# Side-chain requirements of a minibinder against a Sel1 repeat-containing protein

The target is a Sel1 repeat-containing protein from Bacillota, and the sequence used here may represent a single domain of it. The site is a helical surface on which aliphatic and aromatic side chains lie among acidic and basic ones. The binder is an 88-residue minibinder that meets this surface with its third and fourth helices.

Target sequence: MKKIVNIQDYRDAAEAPEGEKIEAHGLLAQDKWVALVDNAARGDLEAIADLAESYLKGTFGEKDLKKARKWCAYAAKKGHKRAIELLKEIPE

Starting binder sequence: SEEEIKKLKKRAEKVLKAFGLSDSEEAKKALNRLVNSESAKEAYGAYLELIAIVREAADENGVSEEAFRAAASALATIVADYISLLLN

Backbone model:
């Protein structure tokens, strides 16, 4: 379990030198992941394409081409234009 | 597959255990609803229930906001992985 325990870490990141933004950025990345999954699970096709791309590129973790393809193909099947193009870039 | 679903359930049980929820009937019920879900909408609803349960336990035990966010991220990953199994 990660030990980041007080609001001062957020305040310091907002007001601090560039070097201290690394831990605050990690917290923001966690928030971005949850938000992305929430929107994708609710059926937002743009979010589903973003989630597929995140699995393709490993944005939030390790790359997962199977999951990238599954999410992307779903959005493409629904007519999402960016997902249709992205699907061409995901190996089978 | 049944094997992949069992692994996802076990991952969620680890999150619940970290928050003292291994014996929570409410948490067990929500997790069972998640892993028996047949649609993304159903899985998402179960995930929201789990988040609320973990949030309440975190508040009761004085768990840091950071630790709660890590648990929320783990549960989000689990629901995304589960939904990916549904998408065929």
């Amino acid at each position: 379990m990660k030990k980041i325990v007080n609001i001062q870490d957020y305040r310091d990141a907002a007001e601090a030198p560039e070097g201290e933004k690394i831990e605050a950025h990690g917290l923001l990345a966690q928030d971005k992941w949850v938000a992305l999954v929430d929107n994708a699970a609710r059926g937002d096709l743009e979010a589903i394409a973003d989630l597929a791309e995140s699995y393709l590129k490993g944005t939030f973790g390790e790359k997962d081409l199977k999951k990238a393809r599954k999410w992307c193909a779903y959005a493409a099947k629904k007519g999402h234009k960016r997902a249709i193009e992205l699907l061409k870039e995901i190996p089978e | 597959s049944e094997e992949e679903i069992k692994k996802l359930k076990k991952r969620a049980e680890k999150v619940l255990k970290a928050f003292g929820l291994s014996d929570s009937e409410e948490a067990k019920k929500a997790l069972n609803r998640l892993v028996n879900s047949e649609s993304a909408k159903e899985a998402y609803g179960a995930y929201l229930e789990l988040i609320a349960i973990v949030r309440e336990a975190a508040d009761e035990n004085g768990v840091s906001e950071e630790a709660f966010r890590a648990a929320a991220s783990a549960l989000a990953t689990i629901v995304a992985d589960y939904i990916s199994l549904l998408l065929n």

All structures and effects on binding described here come from prediction, and none from laboratory measurement. Each step makes one substitution in the baseline, the best design up to that point, and is judged against it.

At the outset, binder helix 3 faces target D38, A41 and R42. Helix 4 runs from target L27 and D31, across W33, V34 and V37, to K67, K70, W71 and Y74.

## Step 1: A40L

Binder A40, in helix 3, only grazes target A41. Leucine in its place is predicted to improve binding, and A40L enters the baseline.

The longer side chain reaches target Y74, and the binder shifts. Binder Y44 gains a hydrogen bond to target D38 as binder Y47 loses one, while binder S84 gains contact with target K67 and a hydrogen bond to W71. Covering an aromatic ring with a nonpolar group probably helps, although the rearranged contacts may contribute too.

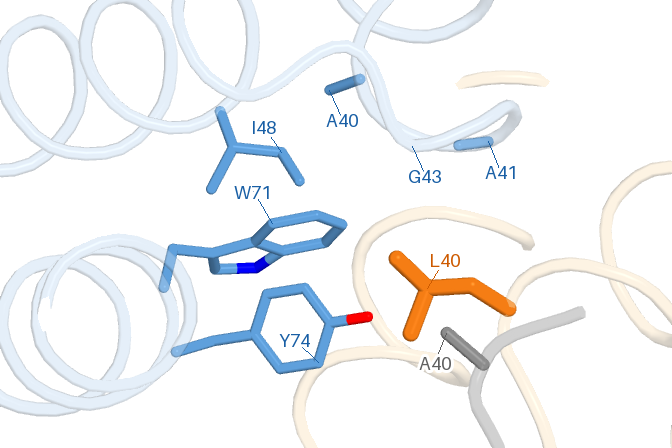
A40L is shown with the old side chain in gray, the new one in orange and target residues, including A41, W71 and Y74, in blue. Here and below, any dashes link polar atoms that lie close in one sampled model; the text follows the consensus of the predictions, so the two can differ.

## Step 2: Y44D

Binder Y44, one turn along helix 3, lies against target D38, A41 and R42 and forms a hydrogen bond with D38. Aspartate here is computed to be unfavorable and is not kept.

Of that packing, only the contact with target A41 remains, and the new carboxylate sits close to that of target D38. Charge repulsion and the loss of the broad ring are both plausible causes.

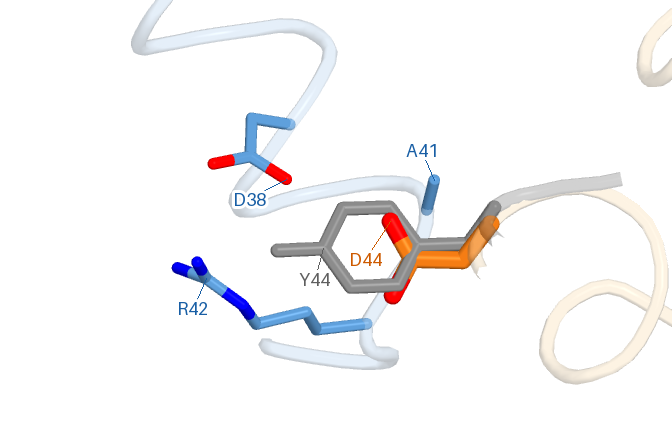
Y44D is shown with target D38, A41 and R42.

## Step 3: L40P

Binder L40 rests on target Y74. With proline at this position, the design is predicted to bind far worse, so leucine stays.

Proline makes only a glancing contact with target A41. In the shifted pose, binder Y44 gains a hydrogen bond to target R42, but binder A18 and A70 leave target Y10. Proline gives up the reach to Y74 and, lacking a backbone amide hydrogen, may also distort helix 3.

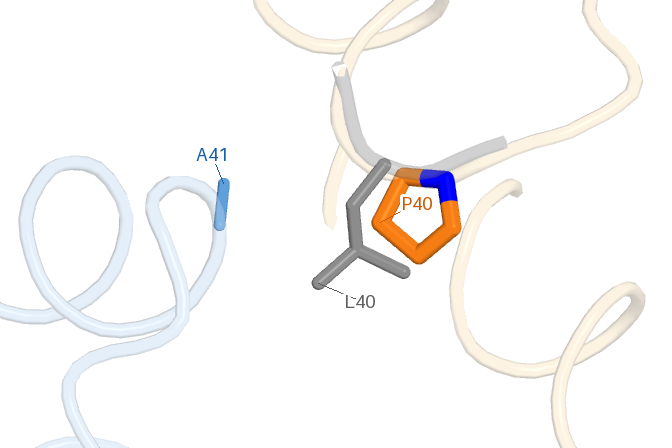
L40P is shown near target A41, with the old binder laid onto the new pose.

## Step 4: A76F

Binder A76, in helix 4, sits against target V34 and V37. Phenylalanine here is strongly disfavored by the calculation and is set aside.

The variant cannot be placed on the target with confidence, so its contacts cannot be interpreted. A ring would suit the two valines chemically, but it probably needs more room than they leave.

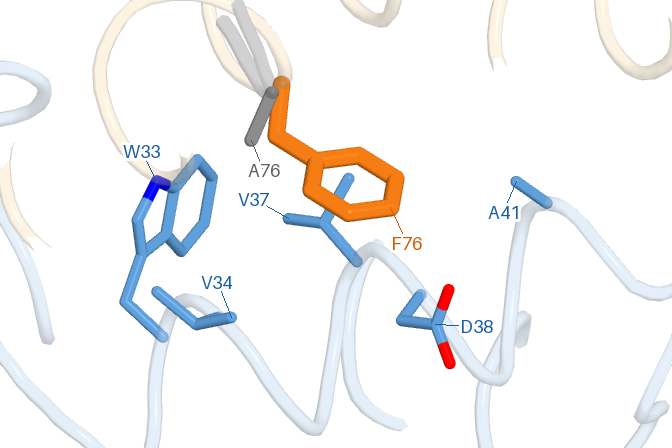
A76F is shown with target W33, V34, V37, D38 and A41.

## Step 5: A76E

Glutamate now replaces the same alanine, whose methyl group contacts target V34 and V37. This substitution is predicted to impair binding severely, and the baseline is unchanged.

Again, no reliable binding arrangement emerges. Excess size is the simplest explanation shared with phenylalanine, and burying a carboxylate against nonpolar residues could add a further cost.

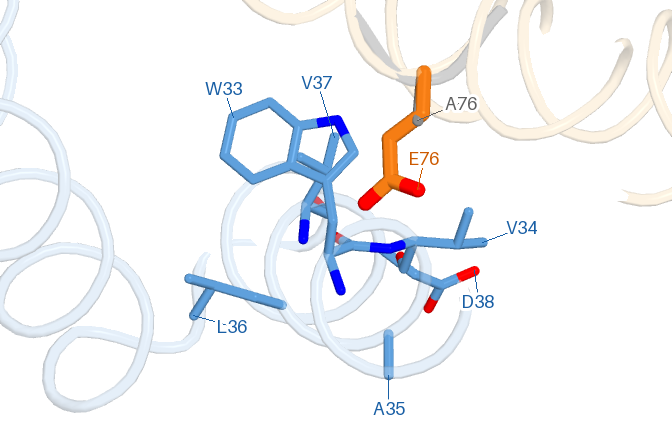
A76E is shown with target W33, V34, V37 and D38, with the variant laid onto the earlier design's pose.

## Step 6: T77H

Binder T77, the next residue in helix 4, forms a hydrogen bond with target W33. Histidine is computed to be highly unfavorable, and threonine is retained.

Histidine touches the tryptophan without making the bond. The binder moves, adding packing between its D81 and target K67 and losing that between its A18 and target Y10. The ring can form hydrogen bonds in principle, but apparently cannot reproduce the geometry of the small hydroxyl group.

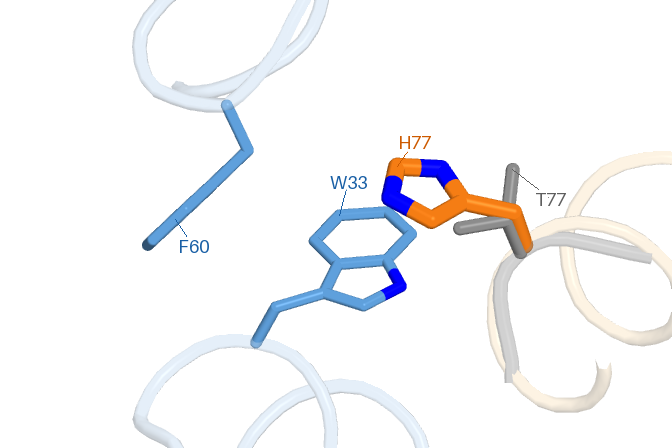
T77H is shown with target W33 and F60, with the old binder laid onto the new pose.

## Step 7: A72V

Binder A72, in helix 4, has only a marginal contact with target V34. Valine is favored by the calculation, and the baseline becomes A40L+A72V.

The new side chain packs against target V34, its two extra methyl groups presumably filling space that alanine leaves empty. The accompanying shift takes binder A18 and A70 off target Y10, which suggests that those contacts are dispensable.

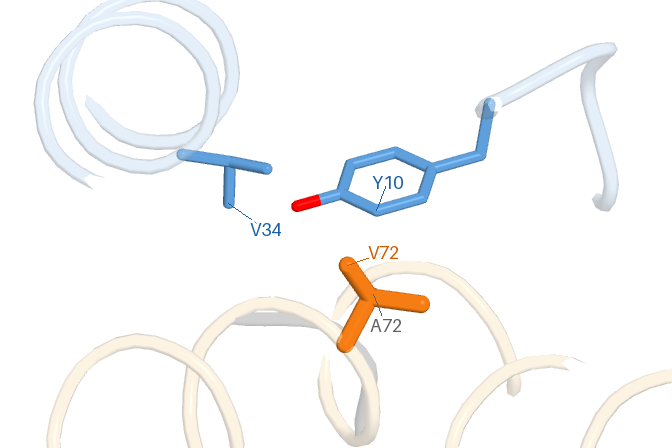
A72V is shown with target Y10 and V34, with the old binder laid onto the new pose.

## Step 8: A80L

Binder A80, in helix 4, is nestled against target W33 and V37. Leucine is predicted to diminish binding sharply and is not carried forward.

The model finds no convincing placement for this variant. Like binder A76 one turn earlier, this alanine seems to lie where the two proteins approach closely, so that added bulk would push them apart.

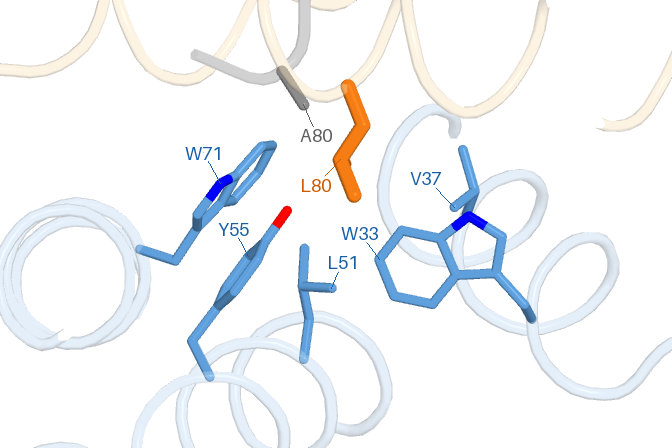
A80L is shown with target W33, V37, L51, Y55 and W71.

## Step 9: R69Q

Binder R69, early in helix 4, forms a salt bridge with target D31. The glutamine variant is predicted to bind much worse, so arginine remains.

Glutamine finds no stable partner on the target, and the pose changes. Being shorter and neutral, it cannot replace the charge pair, which probably anchors this end of the helix.

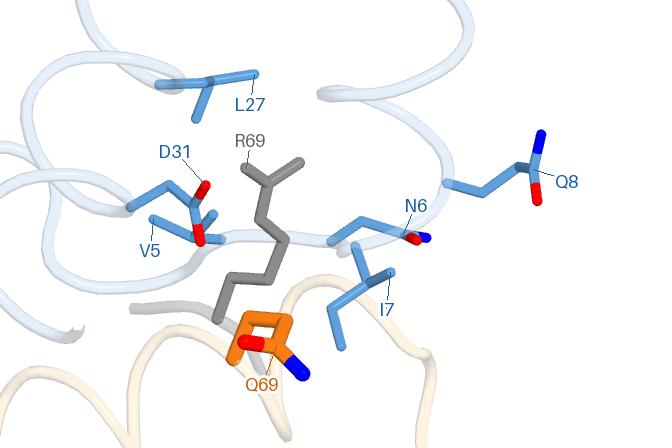
R69Q is shown with target residues including I7, L27 and D31.

## Step 10: A76R

This step returns to binder A76 and its contact with target V34 and V37, introducing arginine. The substitution is computed to be very unfavorable and is discarded.

Once more, the position of the binder is uncertain. Aromatic, acidic and basic replacements all give the same result, which points to lack of space as the common cause.

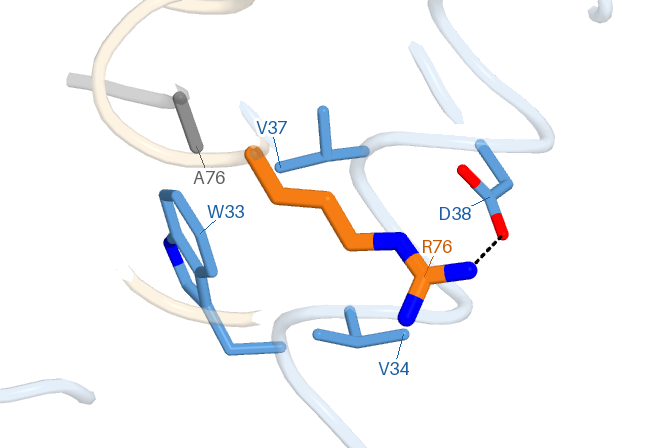
A76R is shown with target W33, V34, V37 and D38.

## Step 11: D81H

Binder D81, in helix 4, forms a salt bridge with target K67. Histidine is disfavored by the calculation, leaving aspartate in the baseline.

The ring lies against the lysine but offers no negative charge. As the binder shifts, its S84 loses a backbone hydrogen bond with target K70 and a hydrogen bond with W71, while its A18 regains target Y10. The salt bridge may therefore also help align the neighboring polar contacts.

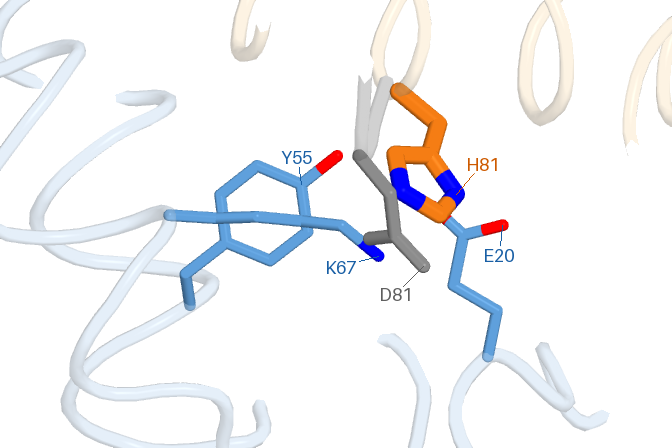
D81H is shown with target E20, Y55 and K67.

## Step 12: V79L

Binder V79, in helix 4, has no persistent contact with the target. Leucine is predicted to boost binding, giving the baseline A40L+A72V+V79L.

With some adjustment of the pose, leucine reaches target V37, which binder A76 and A80 already touch. Its additional length probably extends this nonpolar patch from the side without crowding the center.

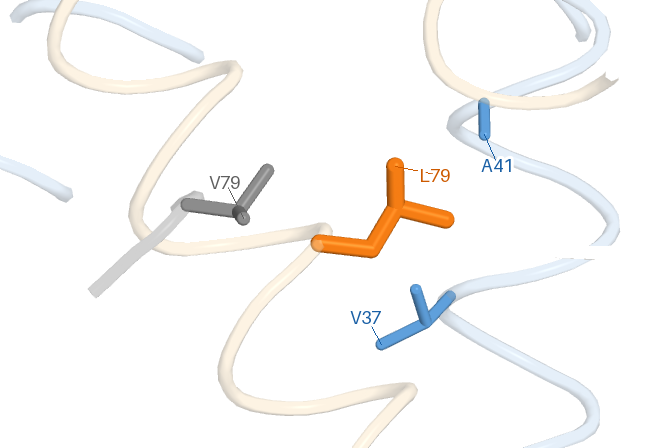
V79L is shown with target V37 and A41.

## Step 13: T77I

Binder T77 still holds its hydrogen bond to target W33 when isoleucine is introduced. This substitution is predicted to impair binding greatly and is not adopted.

Isoleucine packs against the tryptophan, and the displaced binder gains a contact between its L48 and target A14. Isoleucine keeps the branched shape of threonine but has no hydroxyl group. Together with the histidine result, this suggests that packing cannot replace the hydrogen bond, although both replacements are also larger.

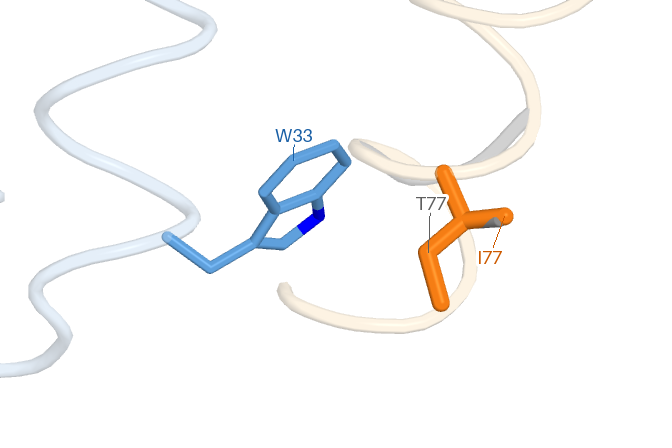
T77I is shown with target W33, with the old binder laid onto the new pose.

## Step 14: I51V

Binder I51, in helix 3, does not consistently touch the target. Shortening it to valine is computed to be about neutral, and the baseline stands.

The pose moves, but valine also stays clear of the target. Removing one carbon outside the interface appears to matter little.

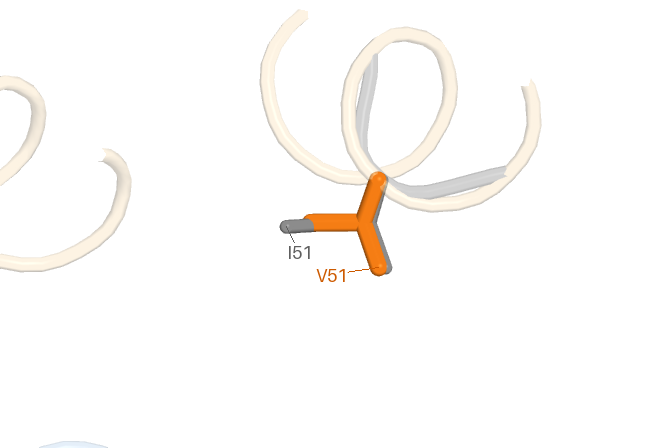
I51V is shown with the old binder laid onto the new pose and no target residue close enough to be drawn.

## Step 15: A67E

Binder A67, in helix 4, has no regular partner on the target. Glutamate leaves predicted binding essentially unchanged and is not kept.

Despite a shift in pose, the new side chain forms no lasting target contact. Its charge probably remains in solvent, where it neither helps nor hinders.

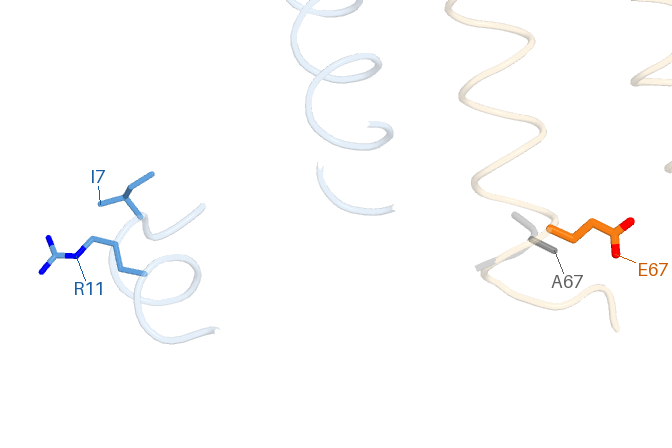
A67E is shown with target I7 and R11.

## Step 16: A70V

Binder A70, in helix 4, just brushes target Q30. The valine variant is predicted to bind about as well as the baseline, so alanine stays.

Valine packs against target I7 and Y10 and makes a backbone hydrogen bond with Q30. The shifted pose also brings binder L40 onto target A41. These added contacts do not explain the unchanged result, and show that more contact need not mean better predicted binding.

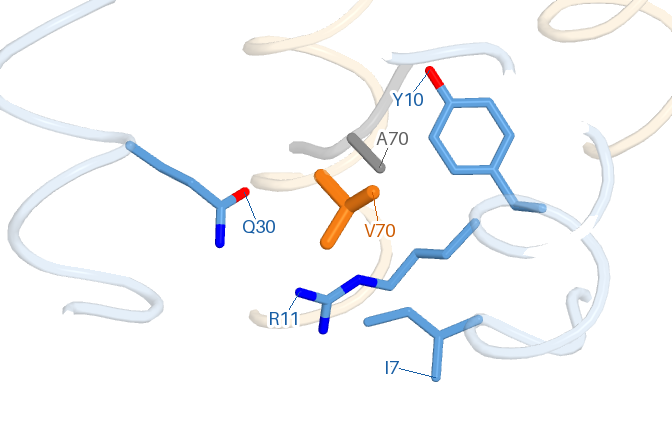
A70V is shown with target I7, Y10, R11 and Q30.

## The final design: A40L+A72V+V79L

The best design carries A40L+A72V+V79L. It is predicted to bind far better than the starting design, and its interface is modelled with confidence.

Final binder sequence: SEEEIKKLKKRAEKVLKAFGLSDSEEAKKALNRLVNSESLKEAYGAYLELIAIVREAADENGVSEEAFRAAVSALATILADYISLLLN

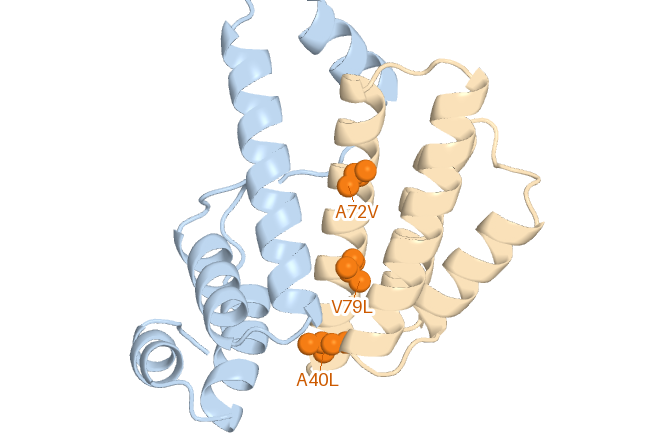
The final complex is shown with the target in pale blue, the binder in pale orange and the side chains that differ from the start as orange spheres.

## What the target asks of a binder

The predictions favor a close-fitting helix with small residues at the center of its contact face. Binder positions 76 and 80 favor alanine against target W33, V34 and V37. Around this center, moderately larger aliphatic residues are preferred: valine at binder position 72 for target V34, leucine at 79 for V37 and leucine at 40 for Y74.

The preferred polar residues each have a specific partner. Binder R69 pairs with target D31, binder D81 with target K67, and the hydroxyl of binder T77 with target W33. Binder Y44 supplies a broad ring across target D38, A41 and R42. Binder S73, I83, S84 and L87 complete the modelled interface, the first at target Q30 and the others around W71, but their preferences are untested.

The calculations argue against bulk at binder positions 76 and 80, proline at 40, aspartate at 44 beside target D38, and loss of either salt bridge or the threonine hydrogen bond. They are indifferent to the substitutions tried at 51, 67 and 70. Added nonpolar surface is favored where it closes a gap beside the main interface and leaves the tight center and its polar partners in place.